# Editing an antibody against a Vagococcus MarR-type protein

The target is an HTH marR-type domain-containing protein from Vagococcus: MMTGRQVNQVFYQVKILEQQIAKIFEERVGISLSRYKLLLILQEKGPCLHSTLKEEMQIDQGAITRHLKVLENEGHVLRQRNPKNNREVFVELTNTAKNKLIACEHKHQQFEALLGTYVDETDLTNLSGLLESLTSALKAIEEK

The starting antibody Fv, with each chain numbered sequentially: VH: QVQLQQSGTELKKPGASVKISCKATGYTFTYYIMEWIKQRPGHGLEWIGEIQINIGKANYNENFKGKATFTANTSSNTVYMQLSSLTSEDSAVYYCARASEEGTLAYWGQGTLVTVSA VL: DIVMTQSQKFMSTSVGDRVSVTCKASQNIKDDLAWYQEKPGQSPKTLIYSASSRHSGVPDRFTGSASGTDFTLTITNVQSEDLAEYFCQQHLRGPFTFGGGTKLEIK

A model of the two together, with the target as the first chain:
């Protein structure tokens, strides 16, 4: 039987863990986790509409707009009007971003190797399953 | 100490294909993009495309889609460009060049002359 | 596609002179412009990247500058070994297009 204290403790642990991941990832990899994922989507799919990026990232329109503005100001993305449809604006990687992403990918591999000296693959697999169970439960509760 | 050694001169007939190699030494092969450049006599330089070695993803100039194909062998630190359905317009010197972290063509191969004639 | 235009195909100068090779981009490319030197019988070599940064080993008599979409490679105290064709290239986004080239003759 779960107590309110156990539930609150788990929720606080997840919140603190998210903050730690965000900080350490950016320090070790050189870019925020969210913006790194966004660059990876553009690398994989090529030029994308905002709506495609919003769907792939699973975040709201305001968050996507803020991430894209940061990336644009840093010279990592361009907005390109579709010559065949003036209402469509594609987001595309710059050459600078492609090269930065390669460097970030190597730093990310080094970080993963370092993390692997503290946490083994079985523990991560078990944790992933427990997080999926919690996510599913919260989603079911939200629908009530 | 970065060196890009390309394969030798190719003499081909129209309709054939050719595969040019570019062997890289002096750096970590997977850390950089490899670019391919075409130079016809009396013409300027034309970007053919690039391959991101770490993920094997190629991007082509639209003018070369269907003409050029890039592959890489990380065991031998070698990039390949295949040109298909050769015509006289494919007669050129072809360069591989390694991109810098800034995205420029920092190091160039010696070039491979391809001649297409009946 | 971003068009790179080198309006002077041919330039002639003398040893010791100052010469400027120009290149114009058809749209804003920020500072993402490179200059290459191709000497007769040799493969191209990088002189300048990011509009004004000299590549390793390039003499300081080679300088790059930018004003909007107009880019300039300036060679001071021209030497006989500067006989070459000079190409600009934008490196902002693909396709990474080149200018048509400027042949510099020394005499």
């Amino acid at each position: 039987m779960m107590t309110g204290r156990q539930v609150n403790q788990v929720f606080y642990q997840v919140k603190i863990l998210e903050q730690q991941i965000a900080k350490i990832f950016e320090e070790r990899v050189g870019i925020s986790l969210s913006r790194y994922k966004l660059l990876l989507i553009l690398q994989e799919k090529g030029p994308c509409l905002h709506s495609t990026l919003k769907e792939e990232m699973q975040i709201d329109q305001g968050a996507i707009t803020r991430h894209l503005k940061v990336l644009e100001n840093e010279g990592h993305v361009l907005r390109q009007r579709n010559p065949k449809n003036n209402r469509e604006v594609f987001v595309e990687l710059t050459n600078t971003a492609k090269n930065k992403l390669i460097a970030c990918e190597h730093k990310h591999q080094q970080f993963e190797a370092l993390l692997g000296t503290y946490v083994d693959e079985t523990d991560l697999t078990n944790l992933s399953g427990l997080l999926e169970s919690l996510t599913s439960a919260l989603k079911a509760i939200e629908e009530k | 100490q970065v060196q890009l050694q390309q394969s030798g001169t190719e003499l081909k007939k129209p309709g054939a294909s050719v595969k040019i190699s570019c062997k890289a030494t002096g750096y970590t092969f997977t850390y950089y993009i490899m670019e391919w450049i075409k130079q016809r006599p009396g013409h300027g330089l034309e970007w053919i495309g690039e391959i991101q070695i770490n993920i094997g993803k190629a991007n082509y100039n639209e003018n070369f889609k269907g003409k050029a194909t890039f592959t890489a062998n990380t065991s031998s630190n070698t990039v390949y460009m295949q040109l298909s359905s050769l015509t006289s317009e494919d007669s050129a010197v072809y360069y591989c060049a390694r991109a810098s972290e800034e995205g420029t063509l920092a190091y160039w191969g010696q070039g491979t002359l391809v001649t297409v004639s009946a | 596609d971003i068009v790179m235009t080198q309006s002077q195909k041919f330039m002639s100068t003398s040893v010791g002179d100052r010469v400027s090779v120009t290149c114009k981009a058809s749209q804003n490319i920020k500072d993402d412009l490179a200059w290459y030197q191709e000497k007769p019988g040799q493969s191209p070599k990088t002189l300048i990247y990011s509009a004004s940064s000299r590549h390793s080993g390039v003499p300081d008599r080679f300088t790059g500058s930018a004003s909007g979409t107009d880019f300039t490679l300036t060679i001071t105290n021209v030497q006989s070994e500067d006989l070459a064709e000079y190409f600009c290239q934008q490196h902002l986004r693909g396709p990474f297009t080149f200018g048509g080239g400027t042949k510099l003759e020394i005499k």

All structures and binding effects here are computed rather than measured.

Step 1. The edits are light H91L and R93Y, both in CDR-L3. Light H91 makes a backbone hydrogen bond to target N95, while light R93 rests against target L78 and hydrogen-bonds to Q80. Owing to this pair, the predicted complex weakens sharply, so the starting design remains the reference, our best so far. The variant cannot be placed reliably on the target, leaving no contacts to explain the loss.

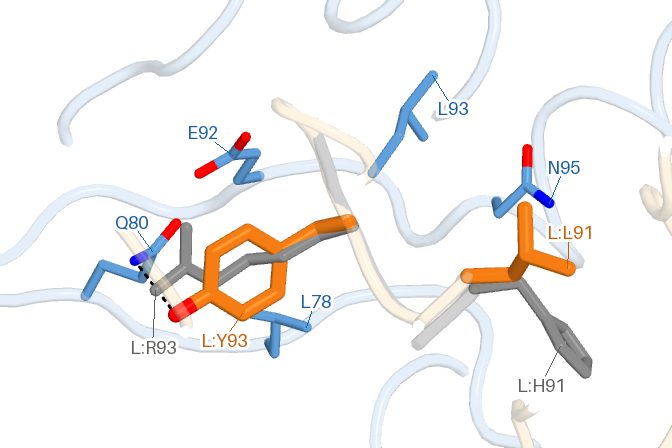
Light R93Y and H91L near target L78, Q80, E92, L93 and N95, with old side chains gray, new ones orange and target residues blue. Dashes in these pictures mark polar contacts in a single prediction; some don't hold up in repeat predictions, and the text doesn't count them.

Step 2. Heavy I55F in CDR-H2 comes with light F96L in CDR-L3. The old residues touch target Q43 and N95, respectively. The variant shows improved predicted binding and becomes the reference. Heavy F55 reaches target L40, Q43, L101, I102 and E105, while light L96 only grazes target N95. Two hydrogen bonds disappear, from heavy N54 to target E105 and from light R93 to target Q80. The ring probably covers enough nonpolar surface to outweigh those losses, though neither edit is tested alone.

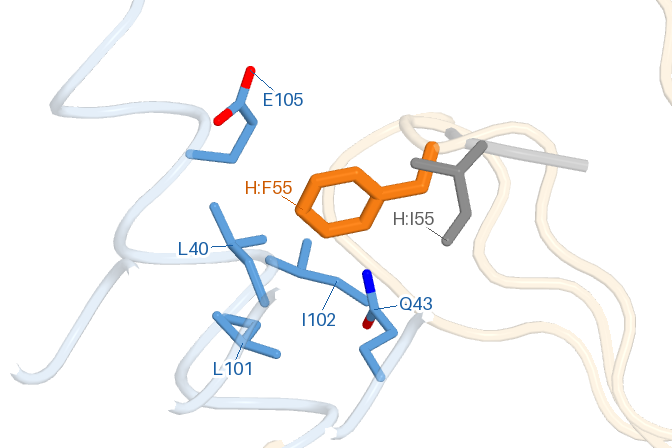
Heavy I55F with target L40, Q43, L101, I102 and E105.

Step 3. Heavy N54G in CDR-H2 and heavy A99Y in CDR-H3 replace residues that brush the target, the first at E105 and H106, the second at N99. When you put them into the binder, predicted affinity falls steeply, and both are dropped. No dependable bound structure emerges. Glycine might loosen its loop, or tyrosine might be too bulky, but these are guesses.

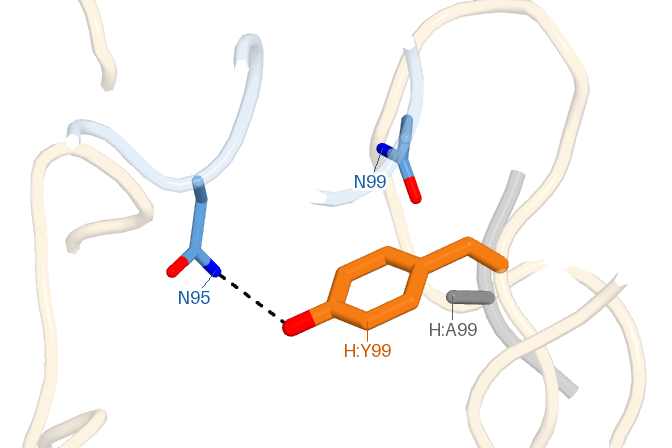
Heavy A99Y with target N95 and N99.

Step 4. Heavy Y31I and I33L both sit in CDR-H1, where the tyrosine lies against target H106 and the isoleucine against target K98 and I102. With these edits, the modelled complex weakens, and the reference stands. Heavy I31 still meets target H106, but heavy L33 keeps only target I102. Heavy T30 loses its backbone hydrogen bond to target H106, although heavy N54 gains a bond to the target I102 backbone and contact with E105. The reshaped loop may fit this target helix less well.

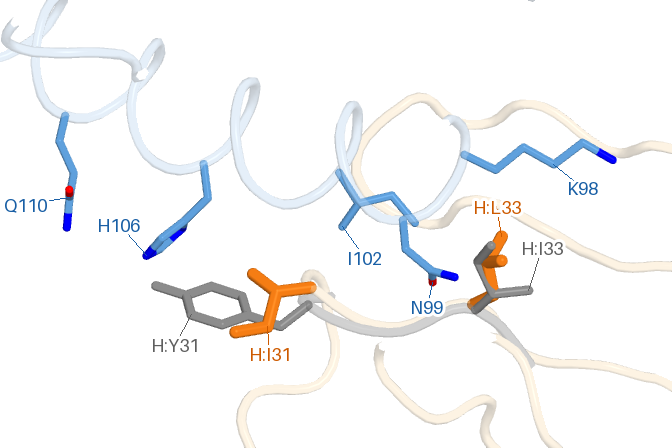
Heavy I33L and Y31I with target K98, N99, I102, H106 and Q110.

Step 5. Heavy A99S in CDR-H3 is paired with light H55A in CDR-L2. The alanine skims target N99, and the histidine has no lasting target contact. The variant shows essentially unchanged predicted binding and is not kept. Heavy S99 skims the same residue and light A55 stays out of contact, so the target probably sees little difference.

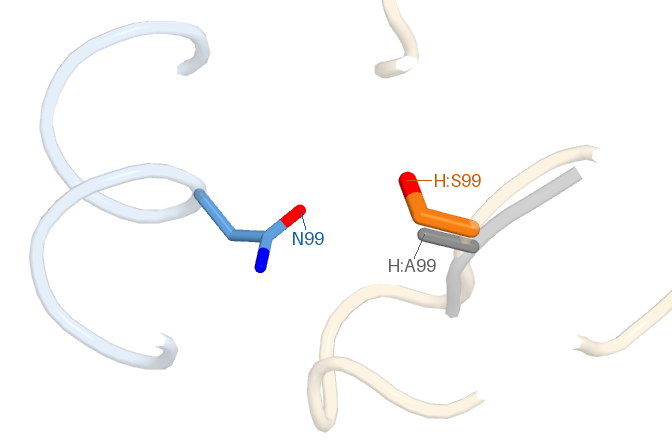
Heavy A99S beside target N99.

Step 6. Heavy I33T changes the residue against target K98 and I102, and heavy F55I removes the ring spanning target L40, Q43, L101, I102 and E105. When you make both edits, expected affinity falls, so the reference stays. Heavy T33 makes only glancing contact with target N99 and I102, and heavy I55 reaches just target Q43. Lost nonpolar packing at either site could account for the decline.

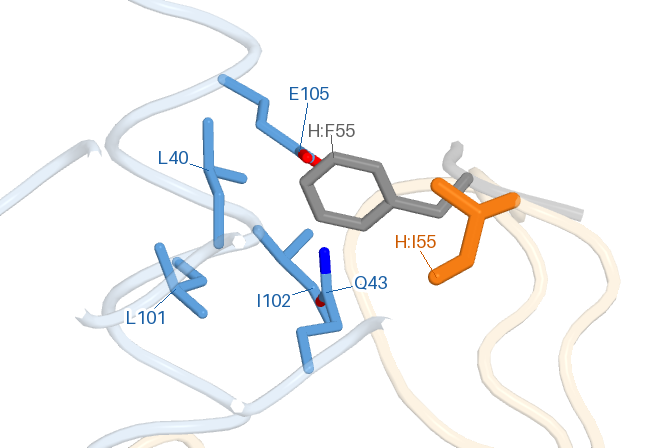
Heavy F55I with target L40, Q43, L101, I102 and E105.

Step 7. Heavy F55G replaces the same ring, while light L96E changes a residue at the fringe of target N95. Owing to these edits, the computed complex weakens, and neither carries forward. Light E96 gains a hydrogen bond to target N95, but heavy G55 has no stable hold on the target. One new polar bond likely cannot repay the loss of a broad hydrophobic contact.

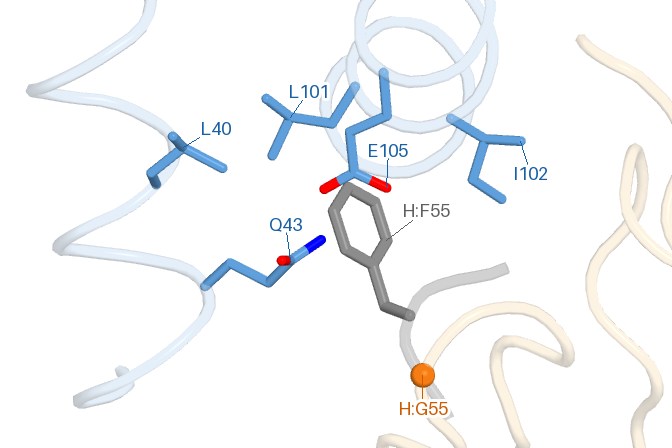
Heavy F55G with target L40, Q43, L101, I102 and E105.

Step 8. Next come heavy Q52I in CDR-H2 and light K30R in CDR-L1. The glutamine hydrogen-bonds to target Q43 and leans on I102, while the lysine just reaches target G75 and L78. The variant shows improved binding in the prediction and becomes the reference. Heavy I52 nestles against target Q43, K98 and I102. Light R30 hydrogen-bonds to the backbone of target G75, and heavy K57 to that of target E44. Both the nonpolar packing and the new bonds may contribute.

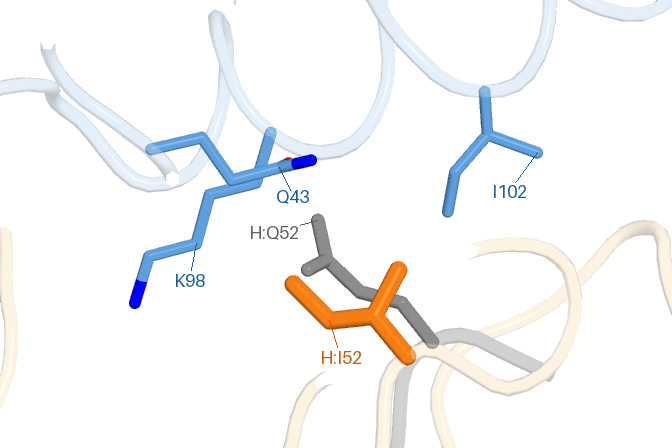
Heavy Q52I with target Q43, K98 and I102.

Step 9. Heavy F55S swaps the ring on the target patch around L40 and L101 for a small polar group. Light L92G changes a CDR-L3 residue that touches target L78 and T94 and bonds backbone to backbone with N95. When you introduce both, predicted affinity plunges, and the reference is retained. The bound arrangement is too uncertain to read, but stripping hydrophobic anchors from both chains is a plausible cause.

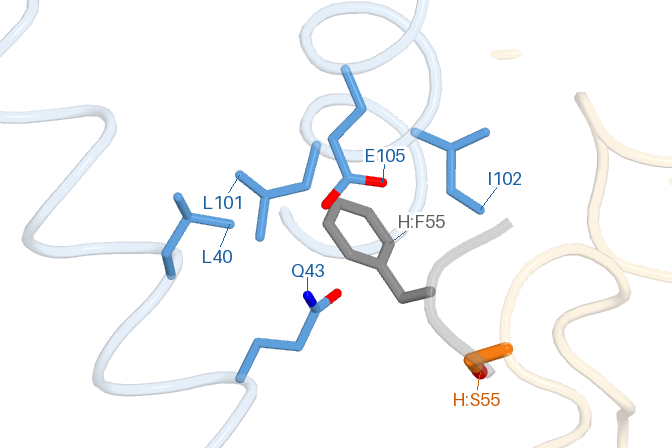
Heavy F55S with target L40, Q43, L101, I102 and E105.

Step 10. Heavy T28P and Y31K alter CDR-H1. The threonine has no persistent target contact, and the tyrosine sits against target H106. With this pair, the predicted complex stays about as strong as before, and the reference remains. Heavy P28 is also off the interface, and heavy K31 still meets target H106, suggesting that this contact needs no aromatic ring.

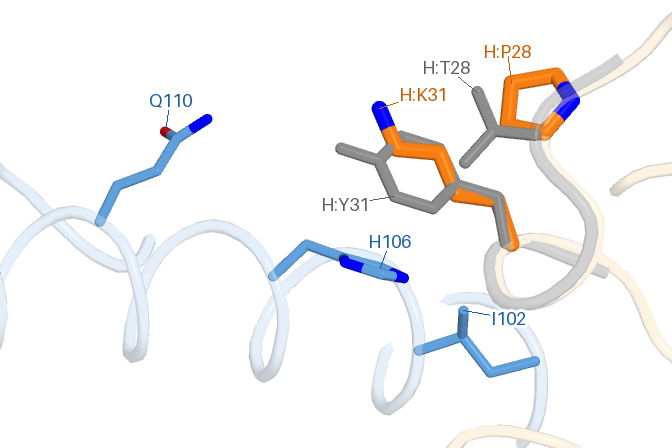
Heavy Y31K and T28P with target I102, H106 and Q110.

Step 11. Light H55A and H91L replace two histidines, the first without a regular target partner, the second bonded through its backbone to target N95. The variant shows roughly unchanged computed binding and is set aside. Light A55 remains out of contact and light L91 only brushes target N95, but light L96 now settles against that residue, perhaps compensating. This points to light R93Y, or its pairing with H91L, as the trouble in step 1, although the reference has since changed.

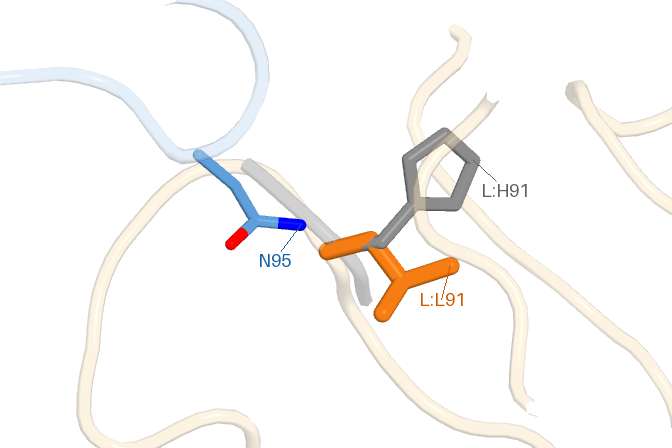
Light H91L beside target N95.

Step 12. Heavy T30E in CDR-H1 joins heavy N54K in CDR-H2. Both old residues hydrogen-bond to target H106, the threonine through its backbone, and the asparagine also touches target I102. When you put these into the binder, modelled affinity holds about level, and the reference stays. Both bonds go, and heavy E30 merely grazes target I102. Heavy K54, however, lies along target I102 and E105 and hydrogen-bonds to Q109, which looks like an even trade.

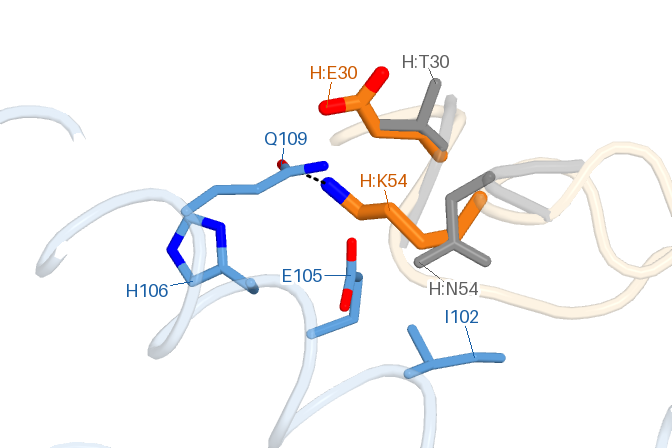
Heavy N54K and T30E with target I102, E105, H106 and Q109.

Step 13. The edits are heavy A58P in CDR-H2 and heavy E101L in CDR-H3. The alanine makes no consistent target contact, and the glutamate's backbone hydrogen-bonds to target N99. Owing to the pair, the predicted complex weakens, and both are discarded. Heavy L101 keeps the bond and adds packing against target N99, while heavy P58 stays clear, so the contacts do not explain the result. Proline may strain the backbone near CDR-H2's contact residues.

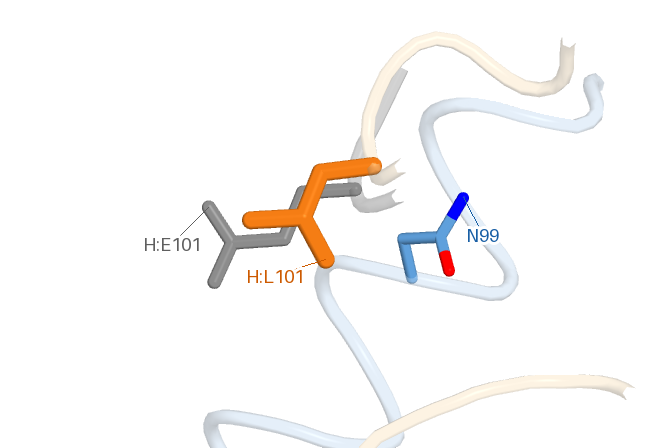
Heavy E101L beside target N99.

Step 14. Heavy Y31R replaces the tyrosine against target H106, and heavy S100D replaces a CDR-H3 serine in faint contact with target N99. The variant shows about the same predicted binding and is not adopted. Heavy R31 preserves the contact with target H106, and heavy D100 adds a backbone hydrogen bond to target N99. That bond may do little more than replace one with water.

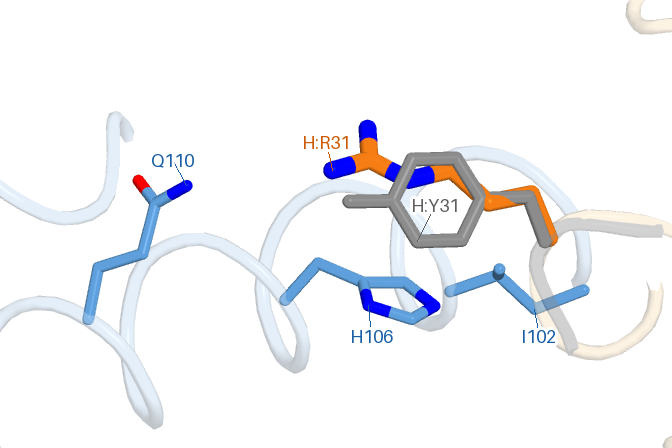
Heavy Y31R with target I102, H106 and Q110.

The best design overall comes from step 8 and carries heavy Q52I and I55F with light K30R and F96L. It is predicted to bind far better than the start, with moderate confidence in the modelled interface.

Its sequence: VH: QVQLQQSGTELKKPGASVKISCKATGYTFTYYIMEWIKQRPGHGLEWIGEIIINFGKANYNENFKGKATFTANTSSNTVYMQLSSLTSEDSAVYYCARASEEGTLAYWGQGTLVTVSA VL: DIVMTQSQKFMSTSVGDRVSVTCKASQNIRDDLAWYQEKPGQSPKTLIYSASSRHSGVPDRFTGSASGTDFTLTITNVQSEDLAEYFCQQHLRGPLTFGGGTKLEIK

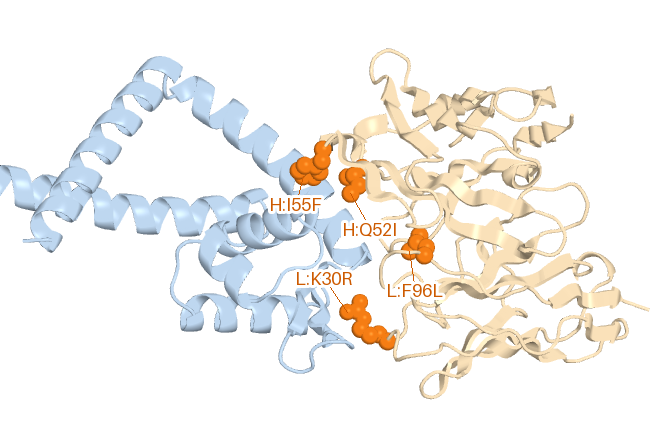
The whole final complex, with the target pale blue, the binder pale orange and side chains that differ from the start as orange spheres.

So what does this target want? The predictions favor a hydrophobic cluster on the target helices around Q43 and I102, made of phenylalanine at heavy 55 and isoleucines at heavy 52 and 33. Polar contacts surround it, including a salt bridge from heavy E50 to target K98 and hydrogen bonds to target E44, N99 and H106. On the light chain, they favor leucine at 92 against target L78 and T94, with its backbone bonded to target N95. Arginine at light 93 pairs with target E92, and arginine at light 30 reaches the target G75 backbone. Heavy 31 is more forgiving, accepting lysine or arginine in place of tyrosine.

The predictions argue against shrinking heavy 55, putting leucine or threonine at heavy 33, glycine at heavy 54 or light 92, tyrosine at heavy 99 or light 93, and proline at heavy 58 alongside leucine at heavy 101. Because every edit comes in a pair, each preference at a single position remains an inference.